The target was a YCII-related domain-containing protein, possibly a single domain of it. The binding site spanned a helical surface and the neighbouring strand, and the binder was a 118-residue nanobody.

Target sequence: MLFMLRFYDKPDTFALRQRLLPAHLAWLESRKQSIKLAGSLRAEPDGNPDGACWLVEAENFAGAERCYLDDPFWVEGMRERVEVRSLSKAFDGKVEV

Starting nanobody: EVQLVESGGGLVQPGGSLRLSCAASGYTGVFYMMGWYRQAPGKGREFVAAILVDGDPFYADSVKGRFTISRDNSKNTVYLQMNSLRAEDTAVYYCAARSRSGTGFHYWGQGTQVTVSS

The predicted pose of the binder on its target:
């Protein structure tokens, strides 16, 4: 099953984010089998990130909730909250982004 | 204001046991997920264990078989039974809670010290 995870970052965390970013990217690389897409979100394209959107393949909601628990951004408290939703594709075909 | 308060930390010899508790105040309802993280001196914080509202637990590999997480939803309280403690388990242990499935805030406690030393 596919799930969408929407992270909301705490305000004024850009410096923390940049310090953690190398570890976060290495962590994401090791999770490519389950985290199919991970991207940072911005209110403006050239602004600082304020959250993230992930597409996650998991067996159920519990698996989707497990997938971020040891992410450096999560464990260091940069994320204020997360939304988890099951996701159904509008079309059955593969999506390349 | 939501507050998470840890208790039960202390000094213990290798091979010993401790039971941590974390009580929540200022929250009406049942947390979807509660859990424990730890931070040893000079290291980053790491995941230890988490438990969902239905009792489904998750553990870091380093603690599987030695630690047991549990919760009492009527008290908004999470517990960590730590057995077969080792020097490497020495850390400040932080309680964490997430308010709802699907949408929720993540809260942190202030931490309790666990020291494993002879």
């Amino acid at each position: 099953m596919l799930f969408m995870l929407r992270f909301y970052d705490k305000p004024d965390t850009f410096a923390l984010r940049q310090r953690l970013l190398p570890a976060h990217l290495a962590w994401l690389e090791s999770r490519k089998q389950s985290i199919k897409l991970a991207g940072s979100l911005r209110a403006e394209p050239d602004g600082n990130p304020d959250g993230a959107c992930w597409l996650v393949e998991a067996e159920n909601f519990a698996g989707a909730e497990r997938c971020y628990l040891d992410d450096p951004f999560w464990v260091e408290g940069m994320r204020e909250r997360v939304e988890v939703r099951s996701l159904s594709k509008a079309f059955d075909g593969k999506v390349e982004v | 204001e939501v507050q998470l308060v840890e208790s039960g930390g202390g000094l213990v010899q290798p091979g010993g046991s401790l039971r941590l508790s974390c009580a929540a105040s200022g929250y009406t309802g049942v947390f979807y997920m509660m859990g424990w993280y730890r931070q040893a001196p000079g290291k980053g914080r790491e995941f230890v264990a988490a438990i969902l509202v239905d009792g489904d637990p998750f553990y870091a590999d380093s603690v599987k078989g030695r630690f047991t997480i549990s919760r009492d939803n009527s008290k908004n309280t999470v517990y960590l039974q730590m057995n077969s403690l080792r020097a490497e388990d020495t850390a400040v242990y932080y309680c964490a809670a997430r308010s709802r499935s699907g949408t929720g805030f993540h809260y942190w406690g202030q931490g309790t010290q666990v020291t494993v030393s002879s």

Numbering runs sequentially along each chain and follows no antibody scheme. All structures and binding outcomes here were computed, and none was measured.

At the start, the nanobody's CDR1, CDR2 and framework covered the helical surface around target Glu65, Leu69 and Trp74, while CDR3 ran along the strand from Glu80 to Arg85. Each design was compared with the best so far, the working design.

## Design 1

Proline in place of Tyr32 (CDR1), isoleucine in place of Leu52 and lysine in place of Phe58 (CDR2), and phenylalanine in place of Gly104 (CDR3) together gave a large predicted loss. The original residues had met target Ala62, Glu65, Arg66, Leu69 and Val82. The variant could not be placed reliably, and no single edit could be blamed.

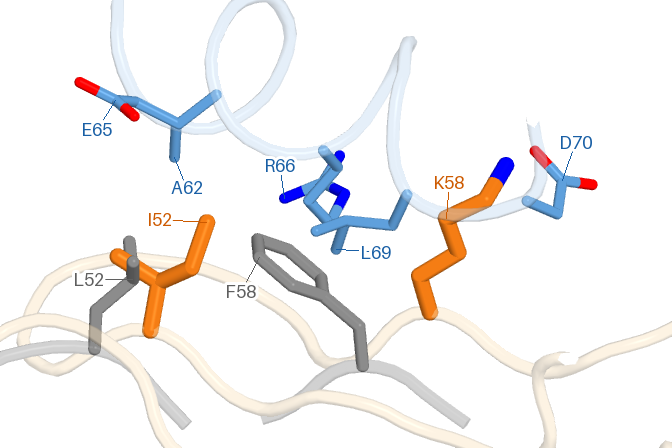
Lysine in place of Phe58 and isoleucine in place of Leu52, with old side chains gray, new ones orange, and target residues including Ala62, Arg66 and Leu69 blue. Each close-up shows one of several predicted models, with close polar atoms joined by dashes; some don't hold up in repeat predictions, and the text doesn't count them.

## Design 2

Tyrosine in place of Phe58 made a poorer predicted binder. The ring still lay against target Arg66 and Leu69 but left Ala62, and binder Gly104 lost its backbone hydrogen bond to target Val82. New polar contacts elsewhere, including a salt bridge from binder Asp56 to Arg66, apparently did not compensate.

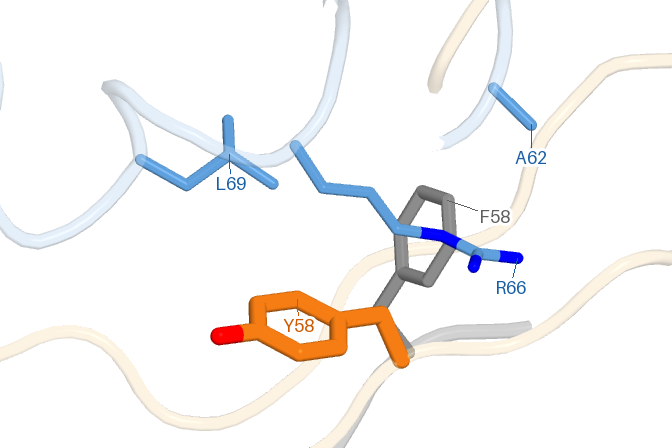
Tyrosine in place of Phe58, beside target Ala62, Arg66 and Leu69.

## Design 3

Arginine in place of Tyr32, phenylalanine in place of Tyr59 (CDR2), and arginine in place of Phe105 and glutamine in place of His106 (both CDR3) produced a large predicted gain. This became the working design.

Tyr32 had merely rested against target Glu65, whereas Arg32 formed a salt bridge with it. Gln106 kept the histidine's contact with Trp74 and backbone hydrogen bond to Glu80. Arg105 only grazed Glu80 and Arg81, where the phenylalanine had packed, and neither residue at 59 consistently reached the target. The new charge pair was a plausible contributor, but no variant isolated it.

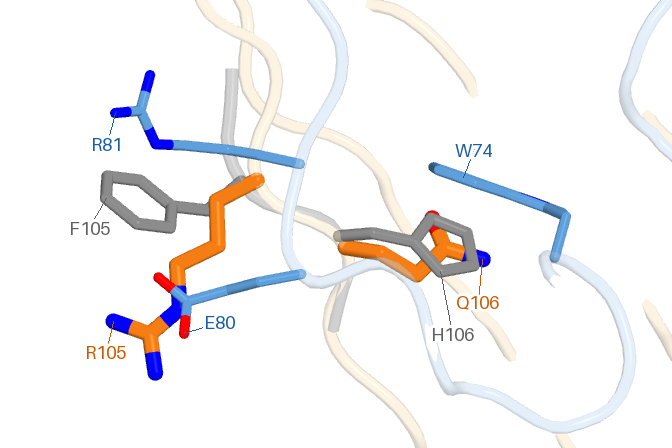
Glutamine in place of His106 and arginine in place of Phe105, with target Trp74, Glu80 and Arg81.

## Design 4

With alanine in place of Arg98 in CDR3, the nanobody was much less likely to bind, by the model. The arginine had paired with target Glu65, hydrogen-bonded to Tyr68 and leaned on Trp74 and Val82. Alanine did none of this, and the nanobody took a different pose, suggesting that the long, charged side chain was an anchor.

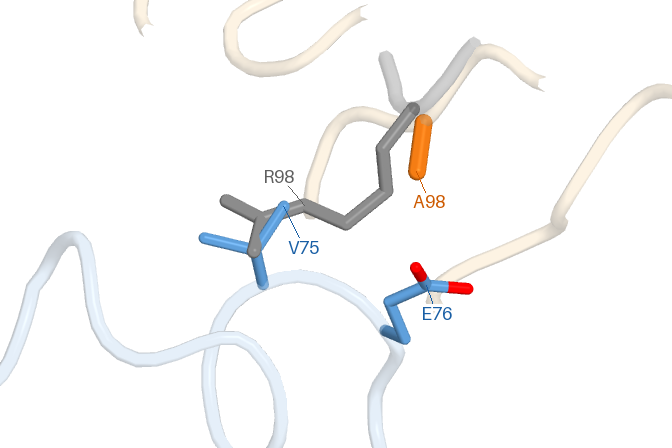
Alanine in place of Arg98, with the designs superimposed near target Val75 and Glu76.

## Design 5

The predicted effect of asparagine in place of Gly104 was strongly negative. Glycine had paired backbone to backbone with target Val82. In a shifted pose, asparagine bonded to Trp74, Arg79 and Glu80, while framework Tyr37 lost its hold on Trp74. The added hydrogen bonds seemed to come at the expense of the overall fit.

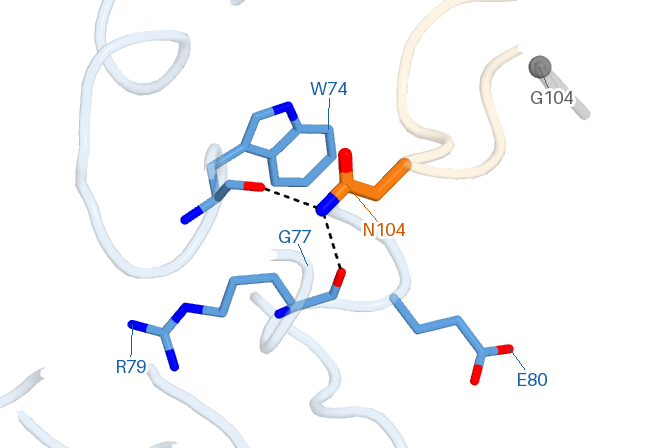
Asparagine in place of Gly104, with the designs superimposed near target Trp74, Arg79 and Glu80.

## Design 6

Asparagine in place of Arg32, glutamine in place of Arg98, tyrosine in place of Gly104 and alanine in place of Gln106 added up to a predicted loss. Neither 32 nor 98 now formed a salt bridge to target Glu65, though Gln98 still bonded to Tyr68. Tyr104 reached Glu65 and Val84, and both it and Ala106 preserved the backbone pairing with the strand. The missing charges may have mattered, but the edits could not be separated.

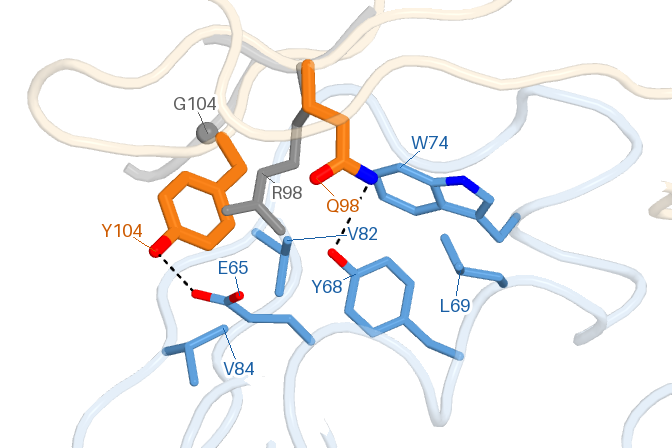
Tyrosine in place of Gly104 and glutamine in place of Arg98, with target Glu65, Tyr68, Trp74 and Val82.

## Design 7

Tyrosine in place of Gln106 made a far poorer predicted binder. The ring kept contact with target Trp74 and hydrogen-bonded to Tyr68, but the backbone bond to Glu80 disappeared. Accommodating the larger ring probably pulled CDR3 away from the strand.

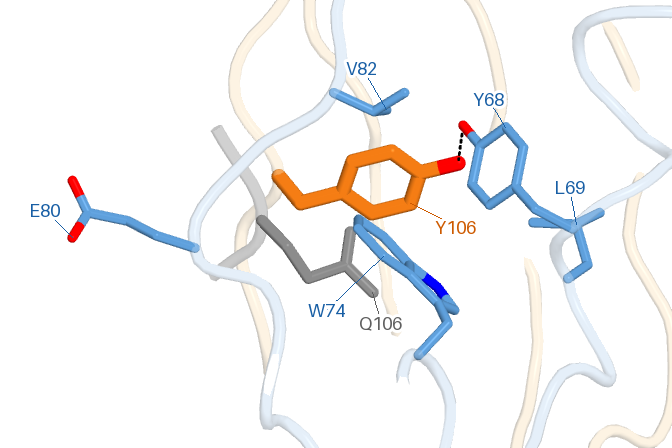
Tyrosine in place of Gln106, among target Tyr68, Trp74 and Glu80.

## Design 8

Glycine in place of Asp56 (CDR2), asparagine in place of Arg98, proline in place of Gly104 and aspartate in place of Gln106 brought a large predicted loss. No dependable complex emerged. The edits removed side chains that had formed salt bridges with target Arg66 and Glu65, and proline has no backbone NH to offer a strand. Any of these could have contributed.

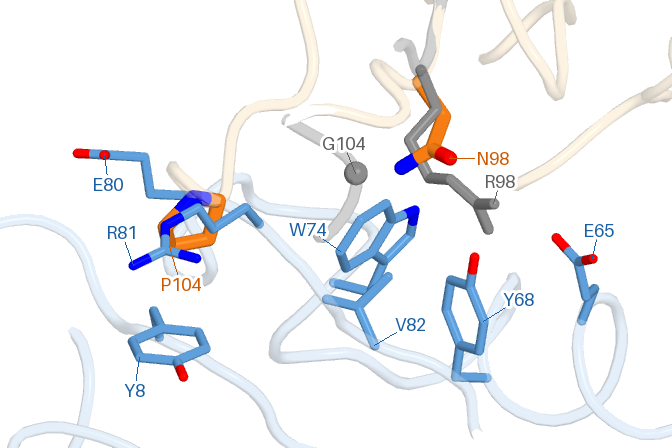
Asparagine in place of Arg98 and proline in place of Gly104, overlaid on the earlier pose with target Glu65, Tyr68 and Val82.

## Design 9

For phenylalanine in place of Arg98, the predicted effect was strongly negative. The model found no convincing way to seat the nanobody. A phenyl ring could supply neither the charge for target Glu65 nor the hydrogen bond for Tyr68, so bulk alone seemed insufficient.

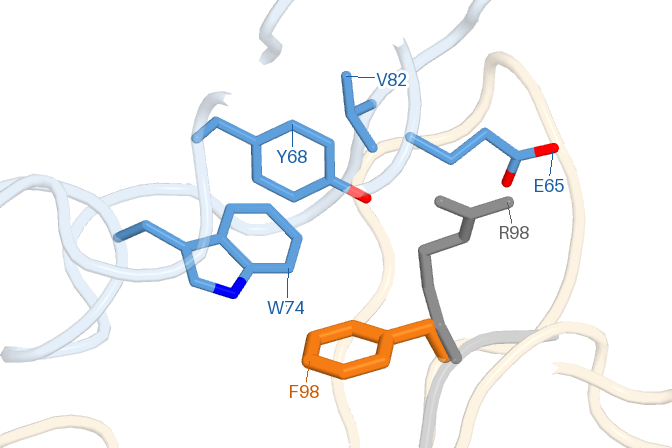
Phenylalanine in place of Arg98, overlaid on the earlier pose with target Glu65, Tyr68, Trp74 and Val82.

## Design 10

Lysine in place of Arg98 gave a better predicted binder, which became the working design. It retained the salt bridge to target Glu65, the hydrogen bond to Tyr68 and the contact with Val82, though not that with Trp74. Binder Leu52 now reached Glu65, and Phe58 reached Ala62. The smaller charged tip may have let CDR2 settle closer.

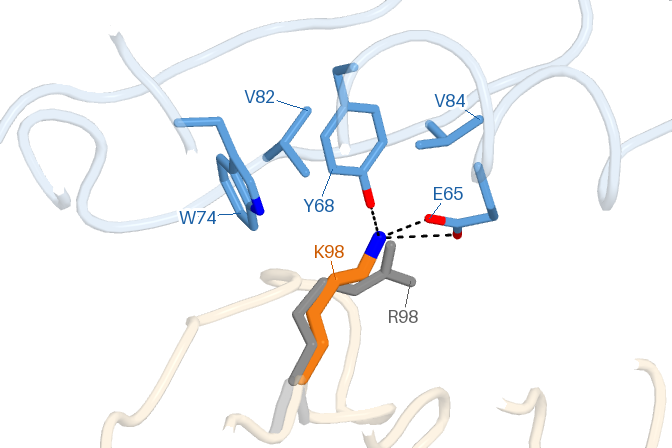
Lysine in place of Arg98, with target Glu65, Tyr68, Trp74 and Val82.

## Design 11

Asparagine in place of Gly104, now alongside Lys98, caused a large predicted loss. A hydrogen bond to the backbone of target Val82 remained, but it was no longer the main-chain pairing that glycine had made. Binder Leu52 and Phe58 also gave up their newly gained contacts.

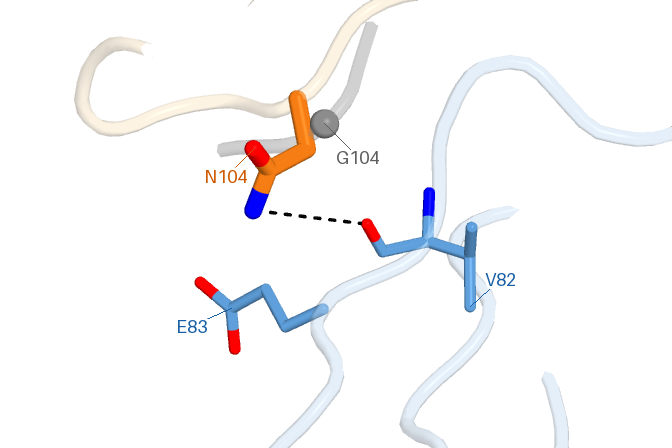
Asparagine in place of Gly104, next to target Val82 and Glu83.

## Design 12

Arginine in place of Ala50 in CDR2 left the nanobody much less likely to bind, by the model. Alanine had only brushed target Leu69. Arginine made fuller contact there but brought its positive charge close to target Arg66. Repulsion was a likely explanation, perhaps with crowding, since binder Leu52 and Phe58 also lost contacts.

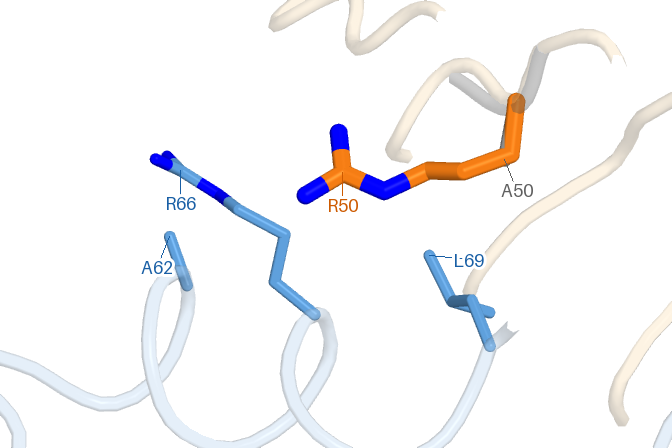
Arginine in place of Ala50, near target Ala62, Arg66 and Leu69.

## Design 13

Serine in place of Phe58 made a much poorer predicted binder. The ring had covered target Ala62, Arg66 and Leu69, whereas serine offered only a hydrogen bond to Arg66. Even with binder Asp56 now pairing with that arginine, polar contacts appeared a poor substitute for the nonpolar cover.

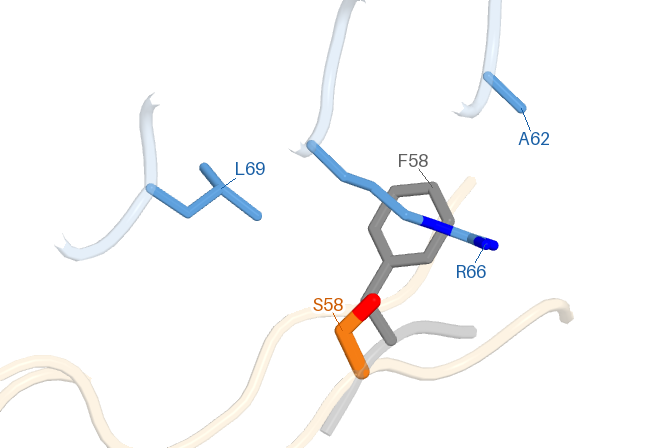
Serine in place of Phe58, facing target Ala62, Arg66 and Leu69.

## Design 14

Glutamate in place of Asp56 gave a predicted gain and was carried into the working design. In this background, both acids made only glancing contact with target Ala62, so the contacts did not explain the improvement.

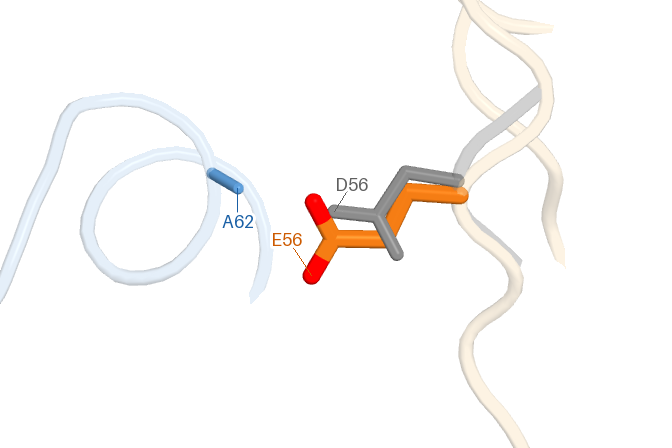
Glutamate in place of Asp56, beside target Ala62.

## Design 15

With tyrosine in place of Arg32, phenylalanine in place of Leu52, proline in place of Thr103 (CDR3) and leucine in place of Gly104, the predicted effect was strongly negative. Position 32 traded its salt bridge to target Glu65 for simple packing, while Phe52 kept the leucine's partners. Pro103 lost the threonine's faint contact with the strand. Leu104 lay along Arg81 to Glu83 with its backbone bond intact, but this did not rescue the combination.

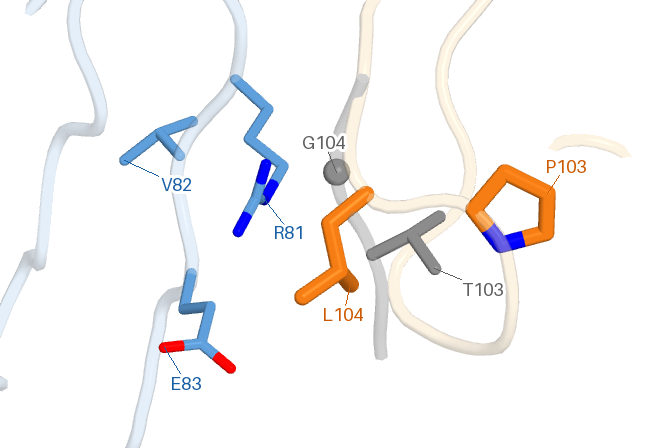
Leucine in place of Gly104 and proline in place of Thr103, along target Arg81, Val82 and Glu83.

## Design 16

A large predicted loss followed from proline in place of Leu52. Leucine had rested against target Ala62 and Glu65, while proline made no lasting contact. Binder Phe59 also lost a backbone hydrogen bond to target Arg66, so proline may have distorted CDR2 as well as shortening its reach.

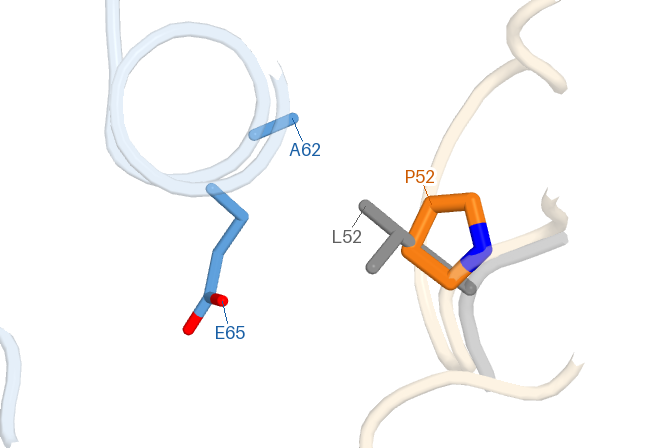
Proline in place of Leu52, with target Ala62 and Glu65.

## Design 17

Alanine in place of Gly104 produced a far poorer predicted binder. The backbone bond to target Val82 survived, and only framework Trp108's contact with Val75 was lost, which hardly explained so large an effect. Every design that replaced Gly104 had fared worse, suggesting that the loop relied on glycine's conformational freedom.

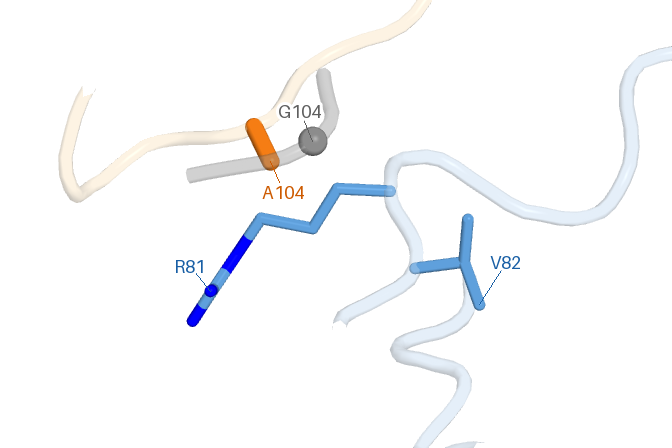
Alanine in place of Gly104, by target Arg81 and Val82.

## Design 18

With phenylalanine in place of Lys98, binding was far less likely, by the model. In the working design, lysine had engaged target Glu65, Tyr68, Trp74 and Val82, but the variant's position on the target was uncertain. This again pointed to a need for positive charge at 98.

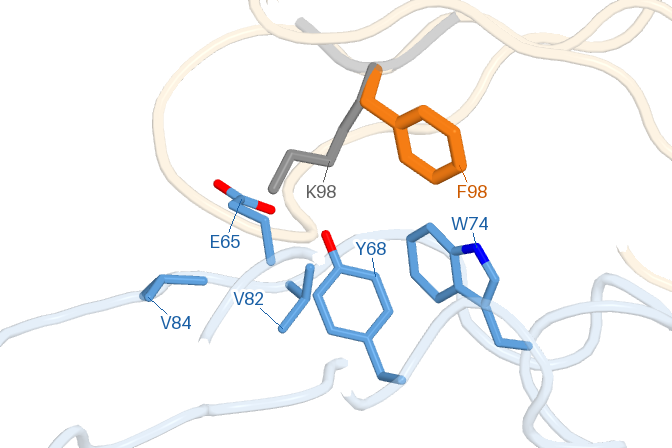
Phenylalanine in place of Lys98, overlaid on the earlier pose with target Glu65, Tyr68, Trp74 and Val82.

## The best design and the target's preferences

Design 14 was the best overall, a far better predicted binder than the start, with a confidently modelled interface. It carried Arg32, Glu56, Phe59, Lys98, Arg105 and Gln106.

Final nanobody: EVQLVESGGGLVQPGGSLRLSCAASGYTGVFRMMGWYRQAPGKGREFVAAILVDGEPFFADSVKGRFTISRDNSKNTVYLQMNSLRAEDTAVYYCAAKSRSGTGRQYWGQGTQVTVSS

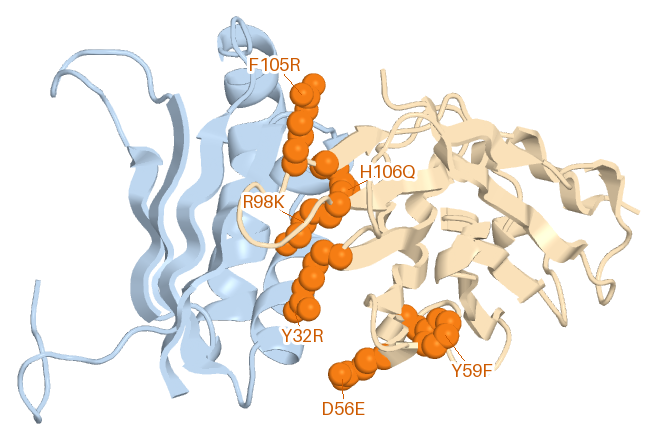
The final complex, with the target pale blue, the binder pale orange and the side chains that differ from the start as orange spheres.

The predictions favored positive charge facing target Glu65. The evidence was clearest at binder position 98, where lysine beat arginine and every design with a neutral residue lost ground. Arg32 paired with the same glutamate, though it was only ever changed alongside other edits.

Along the strand, they favored preserving the backbone bonds from Gly104 to target Val82 and from Gln106 to Glu80. Over the helical surface, they favored nonpolar cover from Leu52 and Phe58 across Ala62, Glu65, Arg66 and Leu69. Glutamate was preferred to aspartate at 56, for no evident reason. Binder Met33, Tyr37, Arg45, Phe47 and Trp108 completed the interface around target Leu69, Trp74 and Val75, but were never varied.

The predictions argued against any side chain at 104, tyrosine at 106, proline at 52, hydroxyl-bearing residues at 58, and arginine at 50, close to target Arg66. Extra contacts seldom helped in the model when they displaced the existing charge pairs, backbone bonds or nonpolar packing.